# Side-chain substitutions in an antibody Fv against a DUF4242 protein

Target, a DUF4242 domain-containing protein from Bacteroidota: MKKFIIERELPGAGKLTPSELKSIATKSCEVVDNLEAQYHWIQTFVTDNKLYCVHIAPDRETVLEHARQGGFPADKVSEVRSIMDPTTSA

Starting Fv, numbered sequentially along each chain: VH: QVQLVQSGAEVKKPGASVKVSCKASGYTSFFSYVNWMRQAPGQGLEWMGWILIVAPHPTYADKFQGRVTFTLDTSISTAYMELSRLRSDDTAVYYCARTDPQVSPRVLLYWGQGTLVTVSS VL: DVVMTQSPLSLPVTLGQPASISCRSSQSLVDDDGKTYLHWYLQKPGQSPQLLIYLVSKRASGVPDRFSGSGSGTDFTLKISRVEAEDVGVYYCMQSRYLPYTFGQGTKLEIK

Predicted starting complex, target first:
């Protein structure tokens, strides 16, 4: 299982209310539940006009299939190769 | 094949309201935007705003803020545009257009056939 | 608001000859993502607009390869290599970089 960052253009995303974000999250959970492959939505960072989604999936093809089935934009899919934070300096 | 079918032509008096419908078939993406435009007789196109299907958050062009309302009825795949306090210069053909997120959320890909709204005293 | 200026506004063309339409924006249409949000539409007589070209140079599905788009920043061109009778109508450039989205005034293409 690999970790991916998916960038998705969503104009006006930064102005969505908490209840509107709940509606999006509900739809996203439904799409994940309908996939037969192991697929984990970890979190999504919402910016002014763009989403940065963090997913765990077997491969890039599964991420793209999730996007196709859900009708999500998948403008850029990047595999996470490593993670660093301040503790890495120790 | 995506098709957008709009409601029929309307004749209204100044001060009234009009509600135009836009029904989609052949398309299921929740991340599509429904955009509304108008075109006065013999004139160019004017963008009025959009509404996001999955989280029905309308954005209106400043010119129409306070007079226009975009709504959705997802159970029948239909978007609505309501324009209030009509004036004679609101006479135009009104269009809906939808984006496809697989192409771009900022590209007006599918267009309805247009709805003529005539405002006359 | 971004002003979109088309030239010419009227374009009579002989069948089979090339045609060229210019569009200039009052601001750069390049976004932080590196894309340029300039599109071309054709409105045939009695019809709704239809997408021809998006993101400067990408042809919409079903659009013949005789249509091409080019340009950068603020200056854009739509070219038709050989005009056919079905190409008659009004051509609009449109920007979606900034809200409100804005259209050019239109270029009416006619067969002379």

Every structure and binding outcome here comes from prediction, and none has been measured.

## Trial 1: heavy Y33V

Heavy Tyr33, in CDR-H1, lies against target Leu10 and Pro11 and hydrogen-bonds to the Pro11 backbone. With valine in its place, the design is predicted to bind worse, so the start remains the running best.

Valine still touches Pro11 but loses Leu10 and the hydrogen bond. Among other shifts, light Tyr37 loses its hydrogen bond to target Glu9. A short aliphatic side chain probably lacks both the reach and the donor group that suit this target loop.

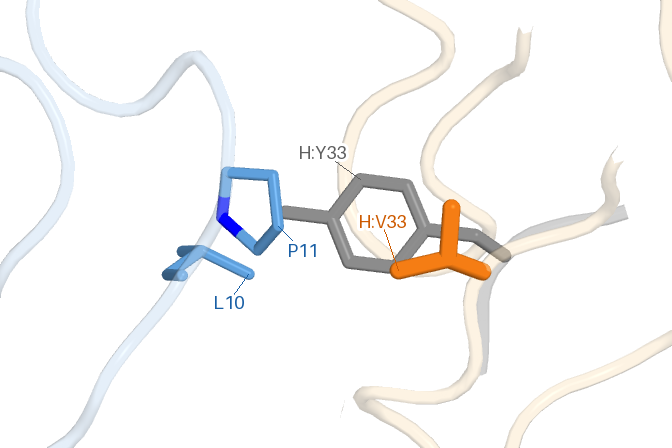
Heavy Y33V beside target Leu10 and Pro11, with the old side chain in gray, the new one in orange and target residues in blue. In every panel, a dashed line is a polar contact in that particular model; the discussion ignores those that don't recur across predictions.

## Trial 2: light Y37K

Lysine replaces light Tyr37, a CDR-L1 residue that hydrogen-bonds to target Glu9. The variant outperforms the start in silico and becomes the running best.

Light Lys37 forms a salt bridge with Glu9, and heavy Arg106 gains contact with target Pro11. A positive charge suits this acidic neighborhood, which includes light Asp31 and Asp33. The benefit may, however, come from exchanging a bulky, rigid ring for a more adaptable side chain.

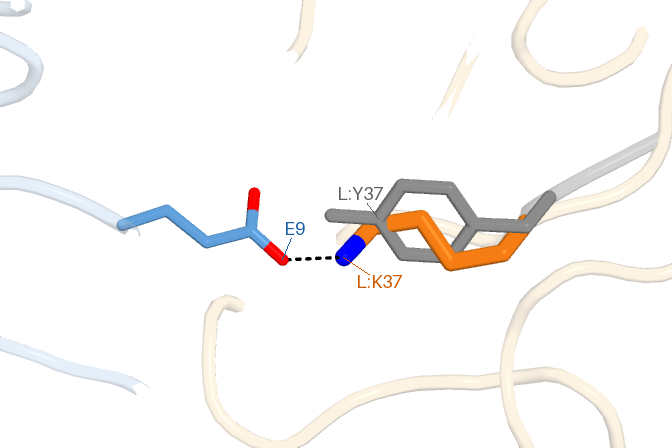
Light Y37K beside target Glu9.

## Trial 3: heavy Q102K

In CDR-H3, heavy Gln102 hydrogen-bonds to the backbone of target Phe72. Changing it to lysine leaves predicted binding about the same, and glutamine stays.

The lysine finds no lasting partner on the target. The glutamine's hydrogen bond therefore seems to add little, perhaps because water can satisfy the same groups.

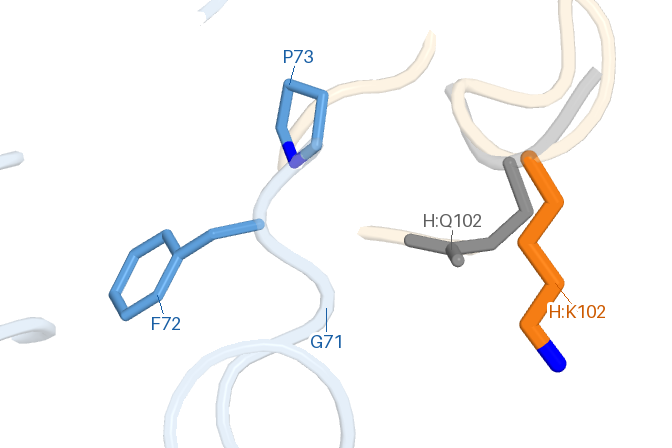
Heavy Q102K with target Gly71, Phe72 and Pro73.

## Trial 4: light K37L

Light Lys37, the salt-bridge partner of target Glu9, becomes leucine. In silico the variant is level with the running best, which keeps its lysine.

Leucine has no stable contact with the target. Light Asp33 moves away from Glu9, pairing with target Lys50 while approaching the like charge of target Glu7. That rearrangement may compensate for the lost bridge. Alternatively, since lysine and leucine fare alike, removing the tyrosine may be what matters.

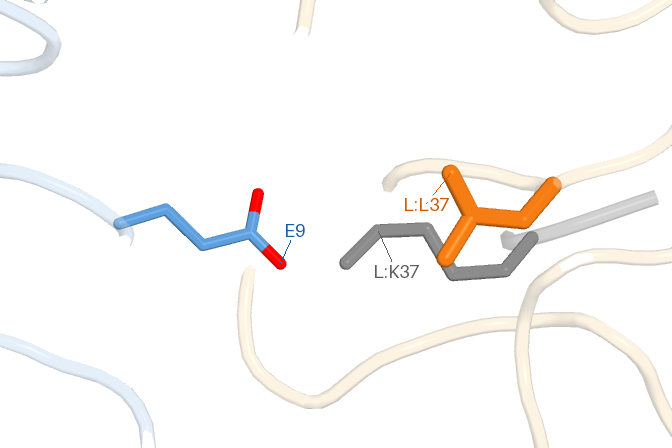
Light K37L beside target Glu9.

## Trial 5: heavy F30Y

Heavy Phe30, in CDR-H1, rests against Lys27 on a target helix, and tyrosine adds a hydroxyl to its ring. Predicted binding is essentially unchanged, so the substitution is not kept.

Tyrosine meets Lys27 just as phenylalanine does. The shared ring presumably supplies the contact, with no target partner evident for the hydroxyl.

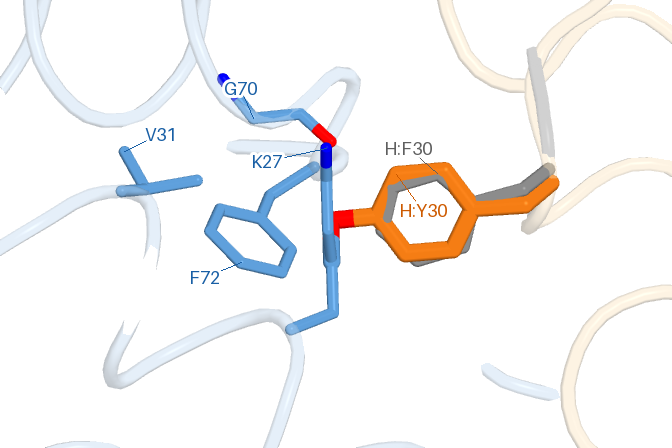
Heavy F30Y with target Lys27, Val31, Gly70 and Phe72.

## Trial 6: heavy F31L + P101G

Heavy Phe31 in CDR-H1 contacts target Ile24 and Phe72, while heavy Pro101 in CDR-H3 sits against target Pro73. With leucine and glycine in their places, the design underperforms the running best in silico and is dropped.

Leucine keeps Phe72 but loses Ile24, and glycine only grazes Pro73. Heavy Leu52 also leaves target Leu10, and heavy Gln102 shifts its backbone hydrogen bond from target Phe72 to Ala67. Reduced hydrophobic packing and a more flexible CDR-H3 are both plausible causes, and this trial cannot separate them.

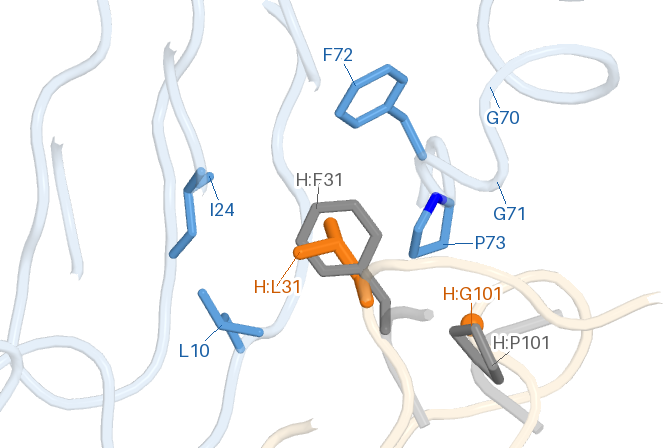
Heavy F31L + P101G with target Leu10, Ile24 and Gly70 through Pro73.

## Trial 7: heavy A55M + Q102L

Methionine replaces heavy Ala55, which lies in CDR-H2 against target Glu20 and Ile24. Leucine replaces heavy Gln102, which bonds to the target Phe72 backbone. The pair is predicted to bind far worse, and neither substitution is retained.

The variant cannot be placed reliably on the target, so there are no contacts to explain the result. Methionine may be too long for the space beside the helix, though a cost from leucine cannot be excluded.

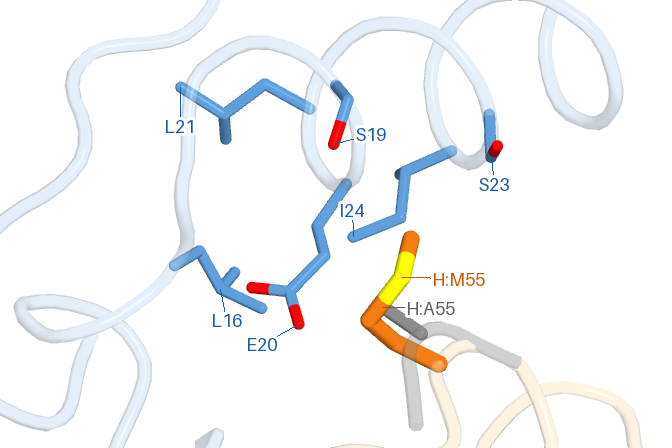
Heavy A55M with target Leu16, Glu20, Ser23, Ile24 and their neighbors.

## Trial 8: heavy P56A

Heavy Pro56, in CDR-H2, only brushes target Glu20. With alanine here, the design is predicted to bind better and becomes the running best, carrying light Y37K with it.

Alanine's contact with Glu20 is just as marginal, so the contacts do not explain the gain. One possibility is that removing proline's backbone constraint lets the loop settle more comfortably.

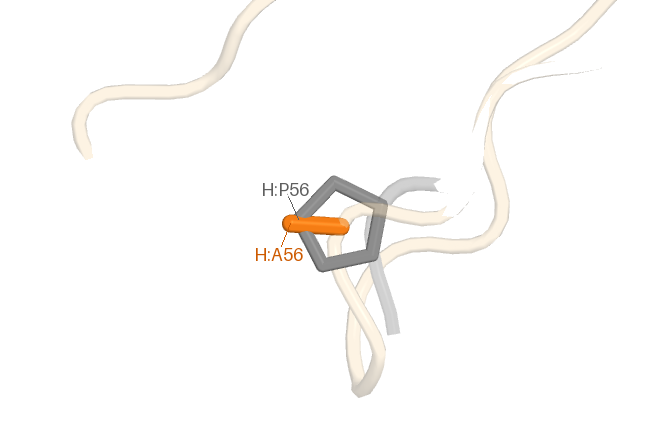
Heavy P56A, with no target residue near enough to be drawn.

## Trial 9: heavy S29A

Heavy Ser29 in CDR-H1 hydrogen-bonds to the backbone of target Gly71, and alanine removes its hydroxyl. The computed outcome is about even, and serine stays.

Alanine makes no persistent target contact. As in trial 3, a hydrogen bond to this stretch of backbone appears dispensable.

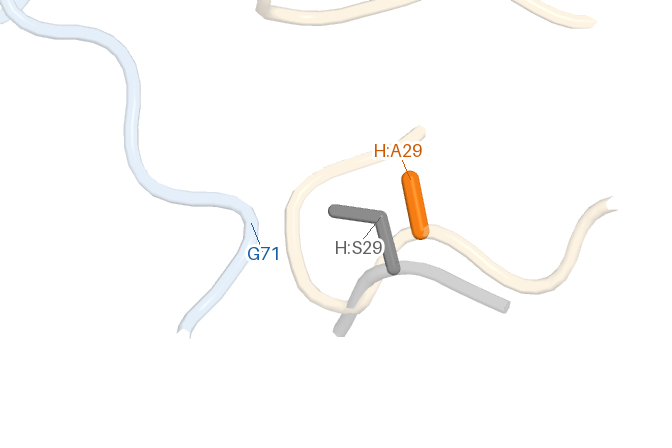
Heavy S29A beside target Gly71.

## Trial 10: heavy A55V + Q102Y

In the running best, heavy Ala55 touches target Glu20, and heavy Gln102 bonds to the target Phe72 backbone. They become valine and tyrosine. This variant outperforms the running best in silico, and both substitutions are carried forward.

Valine reaches target Ile24 as well as Glu20. Tyrosine hydrogen-bonds to the backbones of target Ala67 and Phe72 and lies against Gly71 and Pro73. A compact branched residue plausibly fills space beside the helix while the ring covers more of the loop, but neither substitution can be credited alone.

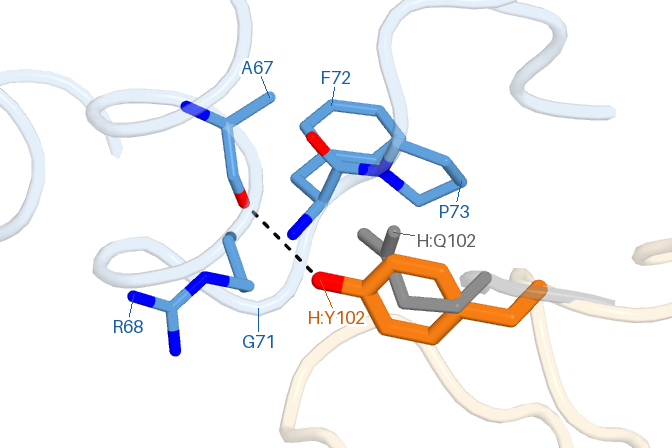
Heavy Q102Y with target Ala67, Arg68, Gly71, Phe72 and Pro73.

## Trial 11: heavy Y102E

Glutamate replaces heavy Tyr102, which bonds to the target backbone at Ala67 and Phe72 and covers Gly71 and Pro73. The variant is predicted to bind about as well, and the running best keeps tyrosine.

Glutamate retains only the Pro73 contact. Tyrosine's wider network thus seems less important than it looks, which hints that heavy Val55 contributes to the gain in trial 10 without proving it.

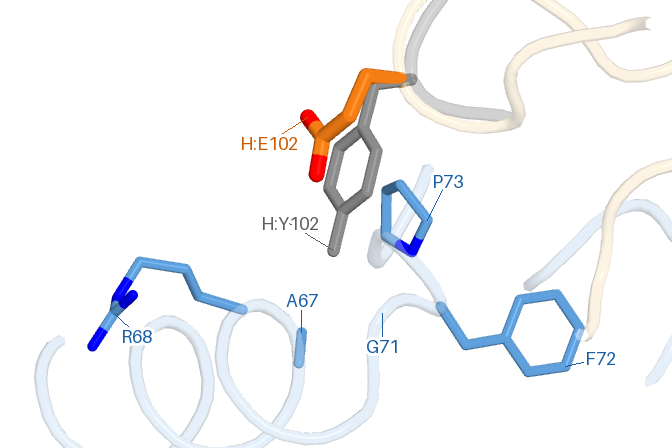
Heavy Y102E with target Ala67, Arg68, Gly71, Phe72 and Pro73.

## Trial 12: heavy V55K + H57I

Heavy Val55 contacts target Glu20 and Ile24. Nearby in CDR-H2, heavy His57 lies against target Leu16 and Glu20 and hydrogen-bonds to the latter. With lysine and isoleucine at these positions, the design underperforms by a wide margin in silico and is discarded.

No dependable binding arrangement emerges, so any explanation is tentative. Lysine may be too long and polar beside Ile24, despite the opposite charge on Glu20, and isoleucine's side chain cannot reproduce histidine's hydrogen bond.

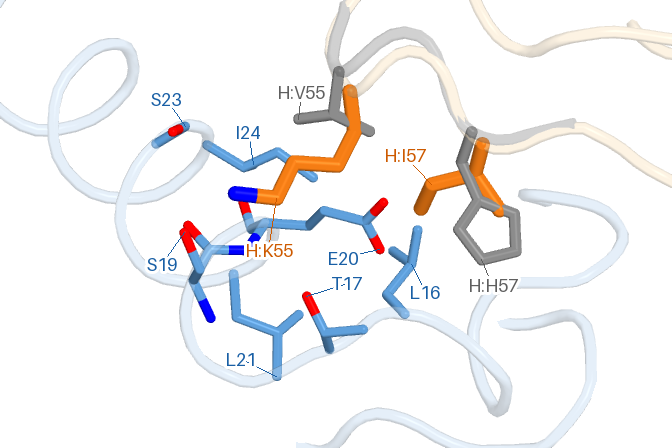
Heavy V55K + H57I laid onto the earlier design's pose, with target Leu16, Glu20, Ile24 and their neighbors.

## Trial 13: heavy Y33F + P105K

Phenylalanine replaces heavy Tyr33, which contacts target Leu10 and Pro11 and bonds to the Pro11 backbone. Lysine replaces heavy Pro105, which sits in CDR-H3 against target Glu9 and Pro11. Predicted binding is far worse, and the running best stands.

Phenylalanine keeps the packing but loses the hydrogen bond. Lysine touches target Glu9, Pro11 and Phe72, bonds to the Glu9 backbone and forms a salt bridge with target Asp75. Meanwhile, heavy Tyr102 loses its hydrogen bonds to the target backbone. The missing hydroxyl, the loss of proline's rigidity or the cost of burying lysine could each outweigh the new contacts.

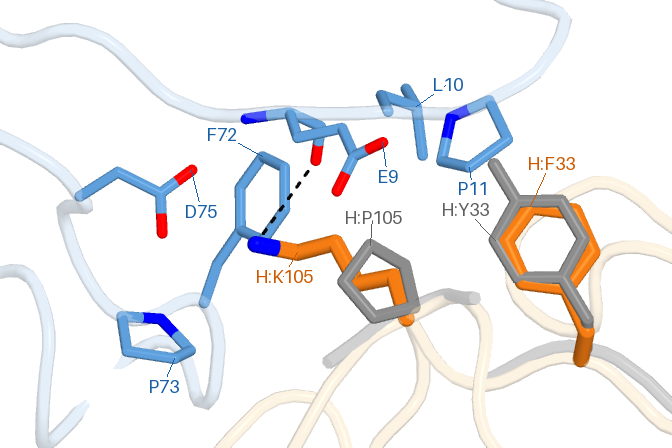
Heavy Y33F + P105K with target Glu9, Leu10, Pro11, Phe72, Pro73 and Asp75.

## Trial 14: heavy S29H + P101V

Heavy Ser29, bonded to the target Gly71 backbone, becomes histidine, and heavy Pro101, against target Pro73, becomes valine. The variant roughly matches the running best in silico and is not adopted.

Histidine leans on Gly71 and valine preserves the Pro73 contact, while heavy Tyr102 loses Gly71 and its hydrogen bonds to the target backbone. Valine may be an adequate nonpolar stand-in for proline, although opposing effects could also cancel.

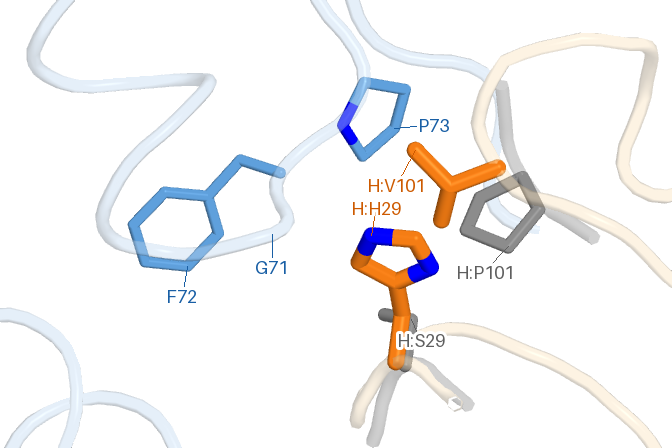
Heavy S29H + P101V with target Gly71, Phe72 and Pro73.

## Trial 15: heavy F31K

Lysine takes the place of heavy Phe31, whose ring contacts target Ile24 and Phe72. The design is predicted to bind worse, so phenylalanine stays.

Lysine keeps Phe72 but loses Ile24, as leucine does in trial 6. Here the substitution stands alone, which strengthens the inference that this hydrophobic patch favors a broad ring able to span helix and loop.

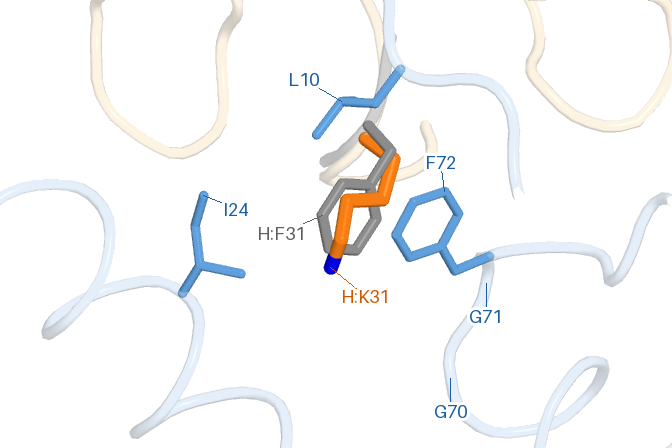
Heavy F31K with target Leu10, Ile24, Gly70, Gly71 and Phe72.

## Trial 16: heavy V55I + Y102F

Heavy Val55, against target Glu20 and Ile24, becomes isoleucine. Heavy Tyr102, which bonds to the backbones of target Ala67 and Phe72 and touches Gly71 and Pro73, becomes phenylalanine. The pair underperforms in silico and is not kept.

Isoleucine adds contact with target Leu16. Phenylalanine lies along Gly71, Phe72 and Pro73 without hydrogen bonds, and heavy Arg106 loses its packing against target Glu9. Crowding at heavy position 55 or a wholly nonpolar residue at heavy position 102 may be responsible.

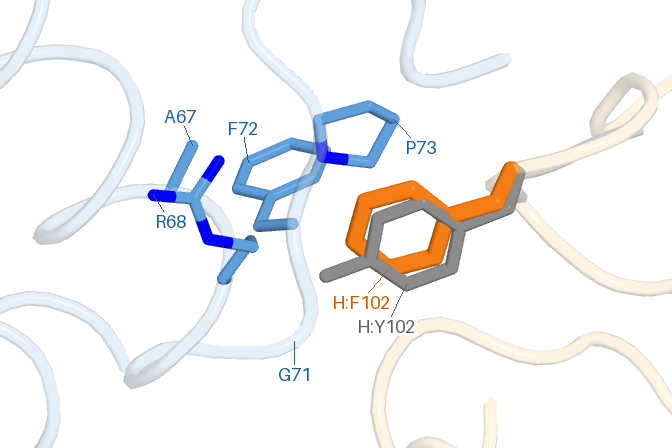
Heavy Y102F with target Ala67, Arg68, Gly71, Phe72 and Pro73.

## The overall best design

The trial 10 design ranks highest and is predicted to bind far better than the start, with a confidently modelled interface. It carries light Y37K and heavy A55V + P56A + Q102Y.

Final sequence: VH: QVQLVQSGAEVKKPGASVKVSCKASGYTSFFSYVNWMRQAPGQGLEWMGWILIVVAHPTYADKFQGRVTFTLDTSISTAYMELSRLRSDDTAVYYCARTDPYVSPRVLLYWGQGTLVTVSS VL: DVVMTQSPLSLPVTLGQPASISCRSSQSLVDDDGKTKLHWYLQKPGQSPQLLIYLVSKRASGVPDRFSGSGSGTDFTLKISRVEAEDVGVYYCMQSRYLPYTFGQGTKLEIK

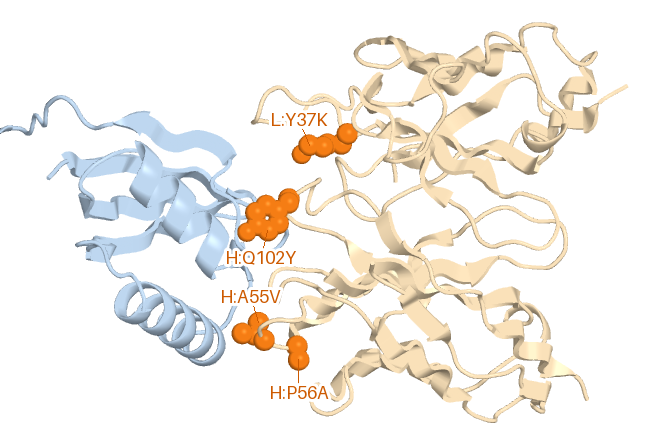
The final complex, with the target in pale blue, the binder in pale orange and side chains that differ from the start as orange spheres.

## What this target wants from a binder

Along the target's Glu9 to Pro11 stretch, the predictions favor tyrosine at heavy position 33, offering both a ring and a hydrogen-bond donor. Heavy Pro105 packs beside it, as do heavy Trp50, Leu52 and Arg106, which no trial varies. At light position 37, lysine is favored over tyrosine, though leucine does about as well.

Around target Glu20, Ile24 and Phe72, they favor aromatic heavy Phe31 and a CDR-H2 with compact Val55, Ala56 in place of proline, and hydrogen-bonding His57. A small nonpolar residue at heavy position 101 covers target Pro73. Heavy positions 29, 30 and 102 are more forgiving, with 102 accepting varied polar side chains.

The predictions argue against valine at heavy position 33 and lysine at 31. On the weaker evidence of paired substitutions, they also disfavor heavy chains with a residue larger than valine at 55, isoleucine at 57, glycine at 101, a wholly nonpolar residue at 102 or lysine at 105. Overall, they favor preserving well-fitted packing over simply adding contacts.